# Mutations in a minibinder against RelE

The target is the bacterial addiction module toxin RelE.

Target sequence: MLKPIIWIGSSLKDLKEFPKEVQREFGYALCQAQMNKKHHRTNPLKGFDGVMEIVSDYDKDTYRGIYTYKLGVNIYVLHTFKKKSKKGIKTPKEEIEVIKQRLKRAKEIAEGK

Starting binder: SKQKKLLKLAKKAKNFDEFLQLLVDNGFITEEEKEQFKDNISKFFNTPEDFKEFVKQMEADAKIQQQ

Predicted complex (target, then binder):
């Protein structure tokens, strides 16, 4: 079964502004998610249940795409963002808040609201 | 394996439309699923070059699965 993609908020618009190579990698990873496969550059997002993070490195920058796979029959893309040039692997607090708000929205959609 | 079959079909295709049709013809997806796939994926793979990169990623995944 192939899961449709639902884009929450500006997640698609933001992704379209990234370098083409990043768009291709995210598109490929999401295609695999639609087929119930995990792309090798995805990991569970800590602090969330059923939420995955796609990581793409391009030209010294890191890009991240956040999606769910456990809400009914759809893949929900919650957030796509470029990590600032700061060191470390932690997702910034402002990005976490966006993810939380959009996960709530995705849950409402999955429940038919 | 299904992964090897999918890669073979992808290598036969010139573009995403042909690839998706090969998936339908070989029973991997339905016509309805093909249309849903086009709606979701076409945003990222609009050119033959984009499709070639998609196939390269499939090949890379196949090598990783062999390790």
């Amino acid at each position: 079964m192939l899961k449709p993609i639902i884009w929450i908020g500006s997640s698609l618009k933001d992704l379209k502004e990234f370098p083409k190579e990043v768009q291709r990698e995210f598109g490929y990873a999401l295609c695999q998610a639609q087929m119930n496969k995990k792309h090798h550059r995805t990991n569970p997002l800590k602090g969330f249940d059923g939420v995955m993070e796609i990581v793409s490195d391009y030209d010294k920058d890191t890009y991240r795409g956040i999606y769910t796979y456990k809400l009914g029959v759809n893949i929900y893309v919650l957030h796509t963002f470029k990590k600032k040039s700061k060191k470390g692997i932690k997702t910034p607090k402002e990005e976490i808040e966006v993810i939380k708000q959009r996960l709530k929205r995705a849950k409402e959609i999955a429940e038919g609201k | 394996s299904k992964q090897k079959k999918l890669l073979k079909l992808a290598k036969k295709a010139k573009n995403f439309d042909e690839f998706l049709q090969l998936l339908v013809d070989n029973g991997f997806i339905t016509e309805e699923e093909k249309e849903q796939f086009k709606d979701n994926i076409s945003k990222f793979f609009n050119t033959p070059e984009d499709f070639k990169e998609f196939v390269k990623q499939m090949e890379a995944d196949a090598k990783i699965q062999q390790q």

Nothing here was measured experimentally: all structures and mutational effects are computed predictions.

## Gln57→Leu and Ala60→Glu

Both binder positions lie in helix 4. Gln57 hydrogen-bonds to the backbone of RelE Arg24 and rests against Tyr28, while Ala60 makes no lasting contact. The pair is predicted to stabilize the complex greatly and becomes the template for further mutations. Leu57 lies against the same target residues, and Glu60 stays unengaged. A nonpolar side chain probably suits the Tyr28 ring, although the two mutations are not separated.

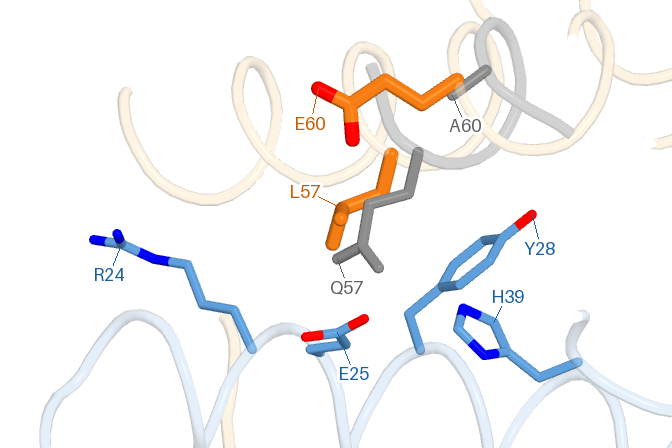
Gln57→Leu and Ala60→Glu near RelE Arg24, Glu25, Tyr28 and His39, with old side chains gray, new ones orange and target residues blue. Here and below, any dashes link polar atoms that lie close in one sampled model; the text counts only contacts that most of the models share.

## Gln36→Leu and Asp61→Ile

Binder Gln36, in helix 3, touches RelE Leu2 and Pro4. Binder Asp61, in helix 4, hydrogen-bonds to RelE Tyr28, Gln32 and His40. These mutations are predicted to destabilize the complex and are dropped. Leu36 keeps the old contacts, whereas Ile61 touches RelE Tyr28 and His39 but cannot replace the hydrogen bonds, the likelier source of the loss.

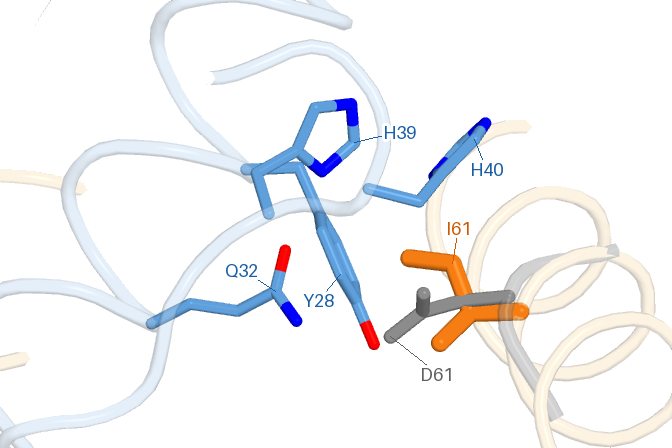
Asp61→Ile beside RelE Tyr28, Gln32, His39 and His40.

## Glu33→Gln, Phe44→Tyr and Asp61→Gly

In helix 3, binder Glu33 hydrogen-bonds to the RelE Leu2 backbone, and Phe44 nestles among RelE Trp7, Leu12, Leu15, Gln23 and Gly27. Asp61 holds its polar network. Severe destabilization is predicted, so the template stands. No reliable binding arrangement emerges. A hydroxyl in a largely nonpolar pocket and removal of the Asp61 carboxylate could both contribute.

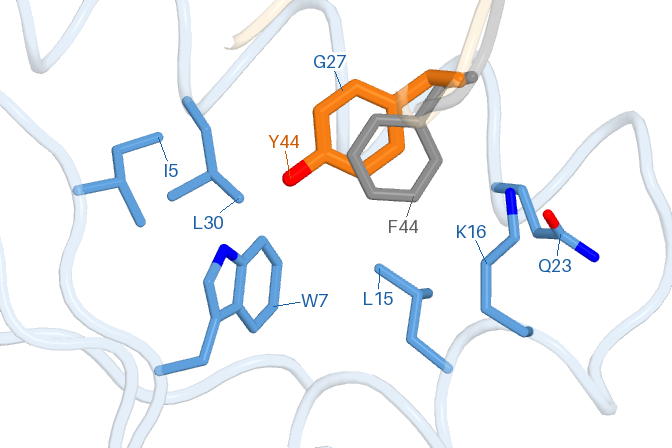
Phe44→Tyr among RelE Ile5, Trp7, Leu15, Gln23, Gly27 and Leu30.

## Glu33→Leu and Asp61→Glu

This design alters the binder's hydrogen-bonding partners for the RelE Leu2 backbone and for Tyr28, Gln32 and His40. It is predicted to destabilize the complex and is not kept. Leu33 touches RelE Leu2 without the hydrogen bond, and Glu61 bonds only to RelE His40. The longer carboxylate side chain may fit less well, but either mutation could be responsible.

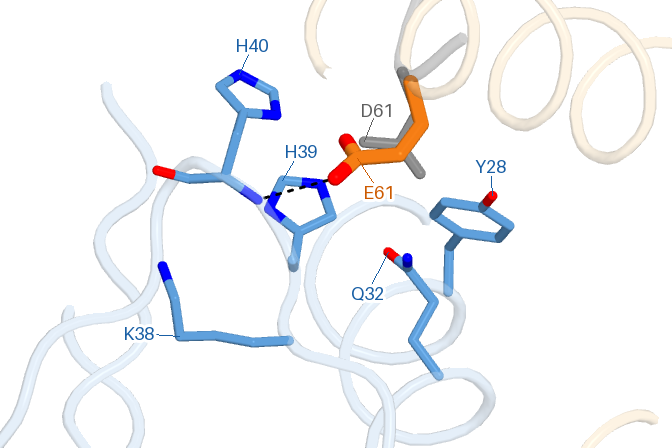
Asp61→Glu beside RelE Tyr28, Gln32, Lys38, His39 and His40.

## Ile41→Phe, Asp50→Trp and Asp61→Leu

Binder Ile41, in helix 3, only grazes RelE Cys31. Asp50, in helix 4, forms a salt bridge with RelE Arg24, and Asp61 bonds to the polar group around RelE His40. The combination is predicted to destabilize the complex sharply and is discarded. Its placement on the target is uncertain, plausibly because hydrophobic residues replace both acidic anchors.

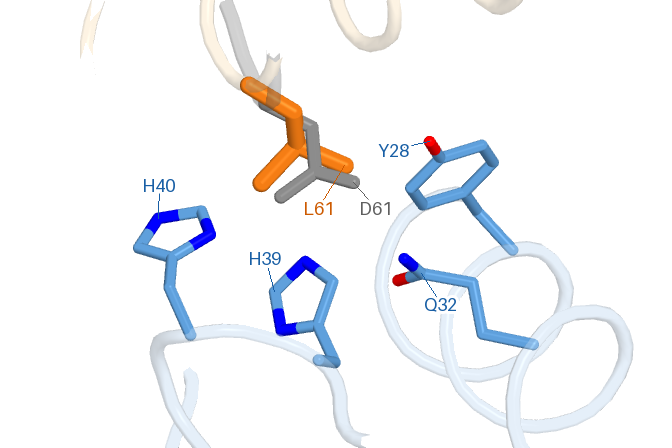
Asp61→Leu, superimposed on the template's pose, with RelE Tyr28, Gln32, His39 and His40.

## Asn40→Met and Gln65→Asn

Binder Asn40, in helix 3, touches RelE Ile5 and hydrogen-bonds to Gln34 and the Gly27 backbone. Gln65, in helix 4, brushes RelE Gln32 and Lys38. Predicted stability is about unchanged, and the template stays. Met40 contacts RelE Trp7, Gly27 and Leu30, perhaps offsetting the lost hydrogen bonds, while Asn65 has no regular partner.

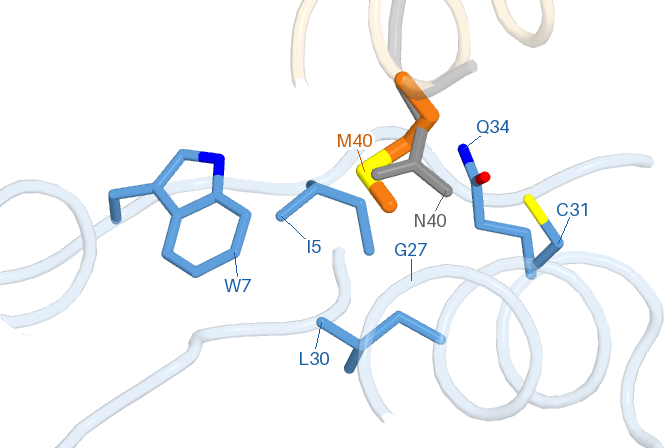
Asn40→Met near RelE Ile5, Trp7, Gly27, Leu30, Cys31 and Gln34.

## Gln65→Met

Binder Gln65, with its faint contacts to RelE Gln32 and Lys38, now changes alone. The mutation is predicted to have little effect on the complex and is not adopted. Met65 makes no persistent contact, suggesting that this position is peripheral.

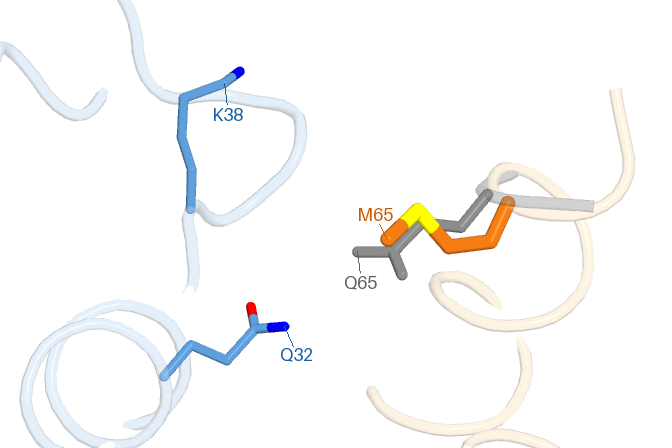
Gln65→Met near RelE Gln32 and Lys38.

## Asn40→Asp and Glu53→Ala

Binder Asn40 meets RelE Ile5, Gly27 and Gln34, while Glu53, in helix 4, leans on RelE Arg24. Together the mutations are predicted to stabilize the complex, giving a new template. Asp40 keeps the bond to RelE Gln34 and trades the Gly27 backbone for that of Ile5, where a strand NH could suit a carboxylate. Ala53 still touches RelE Arg24, and binder Asp50 gains a salt bridge to RelE Lys20. Neither mutation can be credited alone.

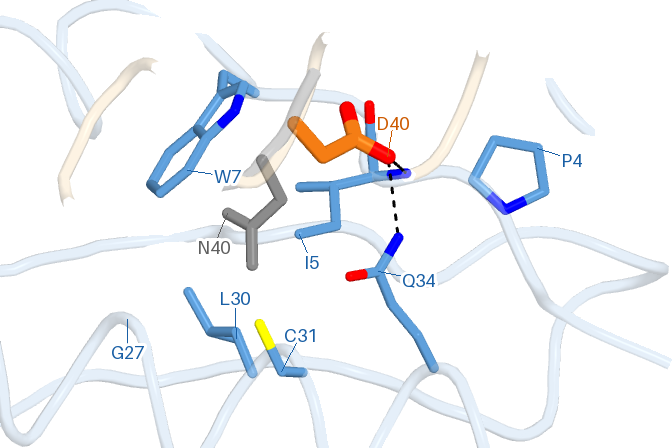
Asn40→Asp near RelE Pro4, Ile5, Trp7, Gly27 and Gln34.

## Gln36→Lys and Phe37→Arg

In helix 3, binder Gln36 touches RelE Pro4, and Phe37 covers RelE Leu2, Cys31 and Gln34. A large destabilization is predicted, and both mutations are set aside. Lys36 loses contact. Arg37 hydrogen-bonds to RelE Gln34 but brings a charge against Leu2 and Cys31, and nearby packing loosens. This mostly nonpolar patch probably accommodates cations poorly.

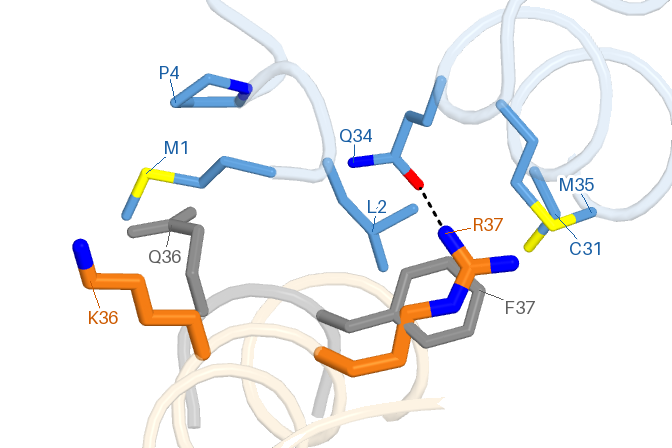
Phe37→Arg and Gln36→Lys near RelE Leu2, Pro4, Cys31, Gln34 and Met35.

## Ile41→Gln

Binder Ile41 rests on RelE Cys31 in this template. Its replacement is predicted to stabilize the complex and is carried forward. Gln41 preserves that contact and adds hydrogen bonds to RelE Gln34 and the Gly27 backbone. An amide can both donate and accept, which likely lets it satisfy polar groups that isoleucine cannot.

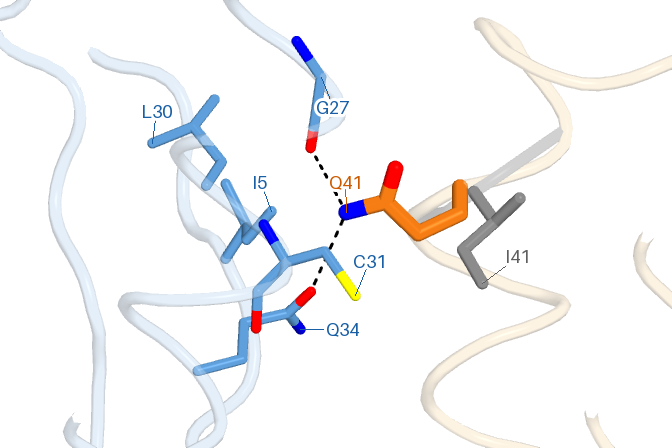
Ile41→Gln near RelE Ile5, Gly27, Leu30, Cys31 and Gln34.

## Phe37→Trp and Phe45→Tyr

Binder Phe37 contacts RelE Leu2, Cys31, Gln34 and Met35. Phe45, in the loop after helix 3, lies over RelE Arg24, Gly27 and Tyr28. Enlarging both is predicted to destabilize the complex, so the phenylalanines remain. Trp37 gains a hydrogen bond to RelE Gln34, and Tyr45 bonds to the Arg24 and Tyr28 backbone, but binder Asp61 loses RelE His39. The added bulk may disturb the fit.

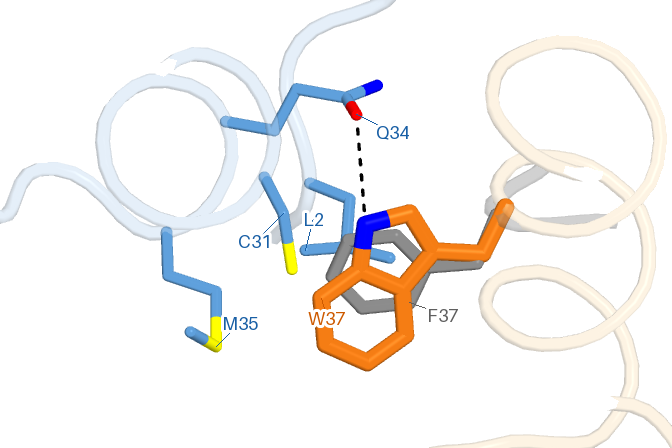
Phe37→Trp beside RelE Leu2, Cys31, Gln34 and Met35.

## Gln36→Glu, Asp50→Arg and Leu57→Asp

Binder Gln36 touches RelE Leu2 and Pro4, Asp50 pairs with RelE Arg24, and Leu57 lies against RelE Glu25 and Tyr28. The set is predicted to destabilize the complex strongly and is rejected. Glu36 retains only RelE Pro4, and Arg50 sits close to the like-charged RelE Lys20. Asp57 picks up a salt bridge to RelE Arg24, apparently too little to offset repulsion and poorer nonpolar packing.

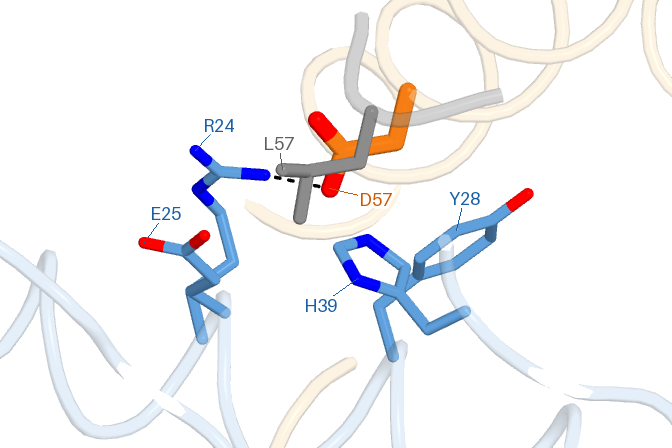
Leu57→Asp near RelE Arg24, Glu25, Tyr28 and His39.

## Gln41→Met and Phe54→Leu

Binder Gln41 bonds to RelE Gly27 and Gln34, while Phe54, in helix 4, spans RelE Tyr28 and Cys31. The prediction is a destabilized complex, and the template is retained. Met41 touches RelE Cys31 without hydrogen bonds, and the smaller Leu54 reaches only RelE Tyr28. Both losses could matter.

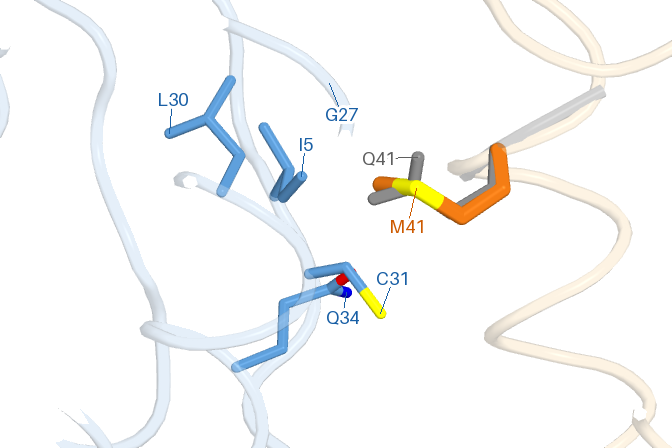
Gln41→Met near RelE Ile5, Gly27, Leu30, Cys31 and Gln34.

## Asp50→Gln and Asp61→Ile

Binder Asp50 pairs with RelE Arg24, and Asp61 now hydrogen-bonds to RelE Tyr28, His39 and His40. Changing both is predicted to destabilize the complex heavily, and neither mutation is kept. The binder has no well-defined docked position. Ile61 did less harm alongside Leu36, hinting that the Asp50 charge also matters, although the templates differ.

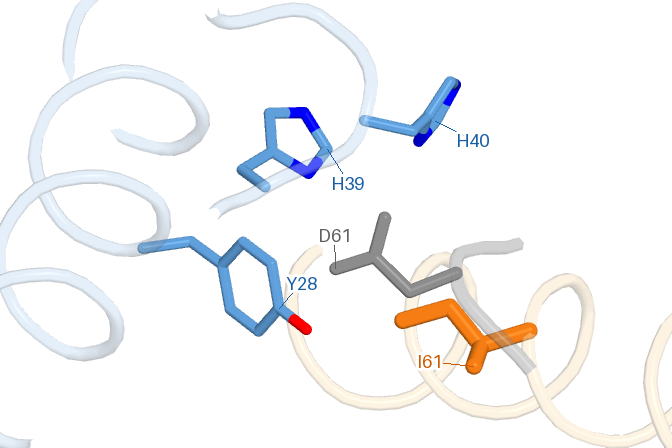
Asp61→Ile, overlaid on the template's pose, with RelE Tyr28, His39 and His40.

## Gln41→Trp

Binder Gln41 touches RelE Cys31 and links the Gly27 backbone with Gln34. Tryptophan here is predicted to destabilize the complex, so glutamine stays. Trp41 retains RelE Cys31 and the Gln34 bond but loses Gly27, and binder Asp40 loses its bond to the RelE Ile5 backbone. The bulky ring probably crowds a site better fitted to a slender amide.

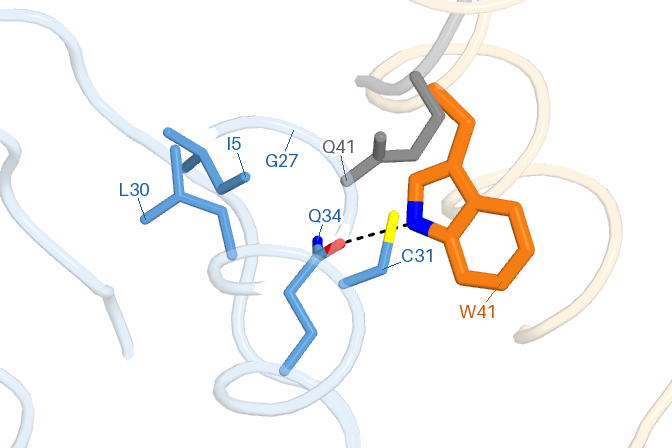
Gln41→Trp near RelE Ile5, Gly27, Leu30, Cys31 and Gln34.

## Gln36→Ile

Binder Gln36 lies against RelE Leu2 and Pro4. The mutation is predicted to leave stability essentially as it was, and the template is unchanged. Ile36 touches the same residues, suggesting that the amide is dispensable. Binder Asp61 loses some contacts with RelE His39 and His40, without evident cost.

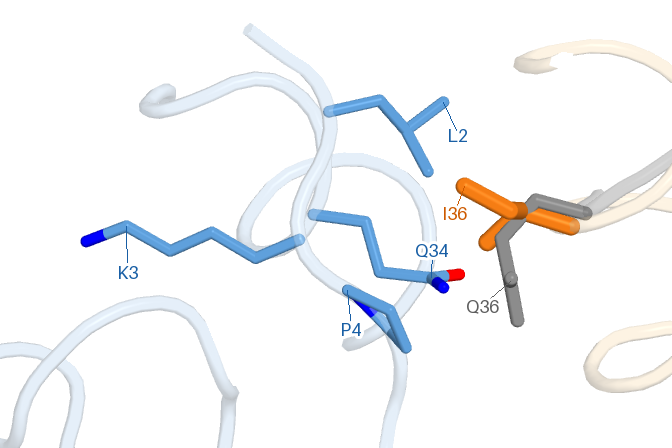
Gln36→Ile beside RelE Leu2, Lys3, Pro4 and Gln34.

## Asp50→Asn and Leu57→Thr

Binder Asp50 supplies the salt bridge to RelE Arg24, and Leu57 contacts RelE Glu25 and Tyr28. This pair is predicted to destabilize the complex greatly and is abandoned. Asn50 makes a neutral hydrogen bond to RelE Arg24, while Thr57 reaches only RelE Tyr28. Lost charge pairing and reduced packing are both plausible causes.

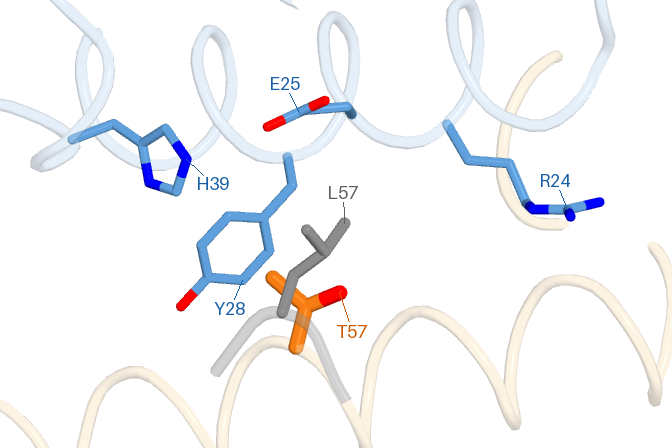
Leu57→Thr near RelE Arg24, Glu25, Tyr28 and His39.

## Lys2→Glu, Leu57→Tyr and Ile64→Val

Binder Lys2, in helix 1, has no stable target partner. In helix 4, Leu57 meets RelE Glu25 and Tyr28, and Ile64 touches RelE His40. The three mutations are predicted to stabilize the complex and enter the template. Glu2 forms a salt bridge with RelE Lys37, Tyr57 spreads across RelE Arg24, Glu25, Tyr28 and His39, and Val64 keeps the old contact. The new charge pair and broader ring surface may both help.

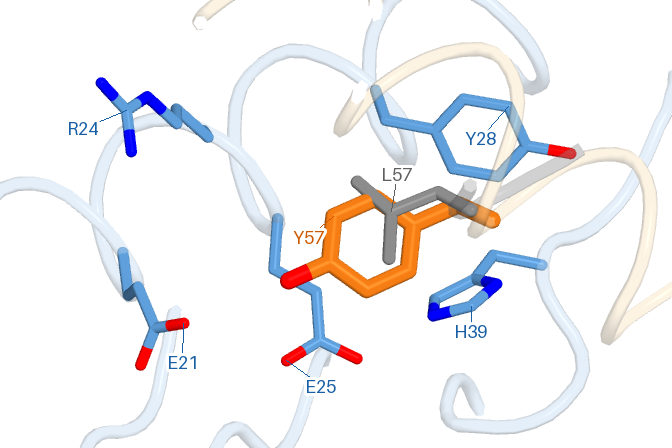
Leu57→Tyr near RelE Glu21, Arg24, Glu25, Tyr28 and His39.

## Leu6→Ile, Glu33→Asn and Phe44→Leu

Binder Leu6, in helix 1, skims RelE Lys37. Glu33 bonds to the RelE Leu2 backbone, and Phe44 contacts RelE Trp7, Leu15, Gln23 and Gly27. Destabilization of the complex is predicted, and the template is kept. Ile6 is unengaged, Asn33 lacks the backbone bond, and Leu44 reaches only RelE Trp7 and Leu15. Binder Gln41 also loses RelE Gly27 and Cys31. The shorter side chains at 33 and 44 probably seat helix 3 less well.

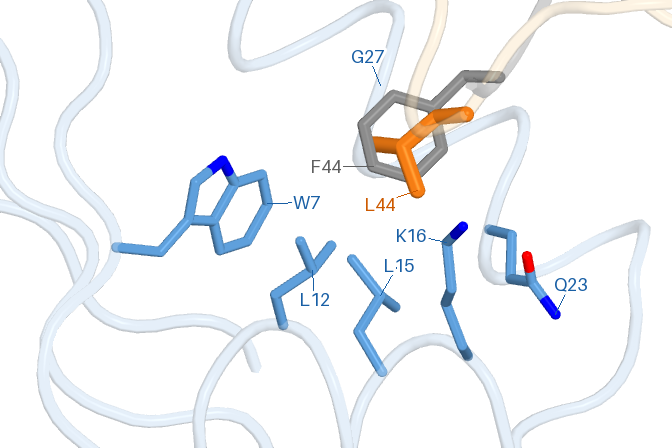
Phe44→Leu among RelE Trp7, Leu12, Leu15, Lys16, Gln23 and Gly27.

## The final design and what the predictions favor

The best design carries Lys2→Glu, Asn40→Asp, Ile41→Gln, Glu53→Ala, Gln57→Tyr, Ala60→Glu and Ile64→Val. Its interface is modelled with confidence, and its complex is predicted to be much more stable than the starting one.

Final binder: SEQKKLLKLAKKAKNFDEFLQLLVDNGFITEEEKEQFKDDQSKFFNTPEDFKAFVKYMEEDAKVQQQ

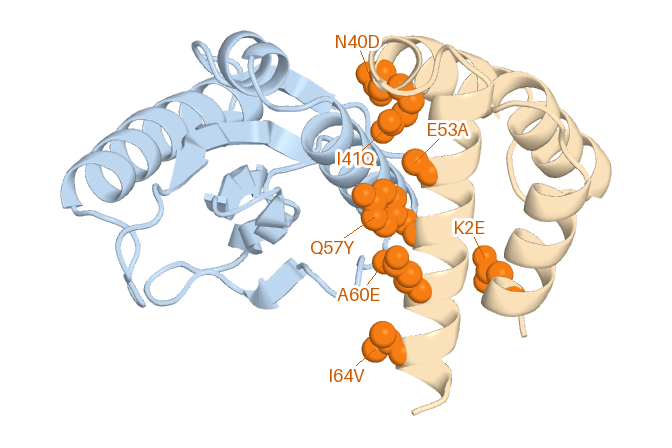
The final complex, with RelE pale blue, the binder pale orange and side chains that differ from the start as orange spheres.

The predictions favor an aromatic core from helices 3 and 4 and the loop between them. Binder Phe37 covers RelE Leu2, Cys31 and Met35, Phe44 fills the pocket by RelE Trp7 and Leu15, and Phe45, Phe54 and Tyr57 surround RelE Tyr28. Position 57 appears to suit a sizeable side chain with ample nonpolar surface.

Around this core, the predictions favor well-placed polar groups. Binder Gln41, the clearest individually supported choice, links RelE Gly27 and Gln34. Glu33 and Asp40 bond to the RelE backbone at Leu2 and Ile5. Asp50 pairs with RelE Arg24, Glu2 with RelE Lys37, and Asp61 bonds to RelE Tyr28, His39 and His40. Binder position 65 is tolerant, and position 36 accepts isoleucine.

Although most evidence comes from combined mutations, the predictions argue against replacing binder Glu33, Asp50 or Asp61, putting positive charge at 37 or 50, or using a short polar residue at 57. They also disfavor a bulky or purely nonpolar residue at 41, and resizing the core phenylalanines, even when that adds hydrogen bonds.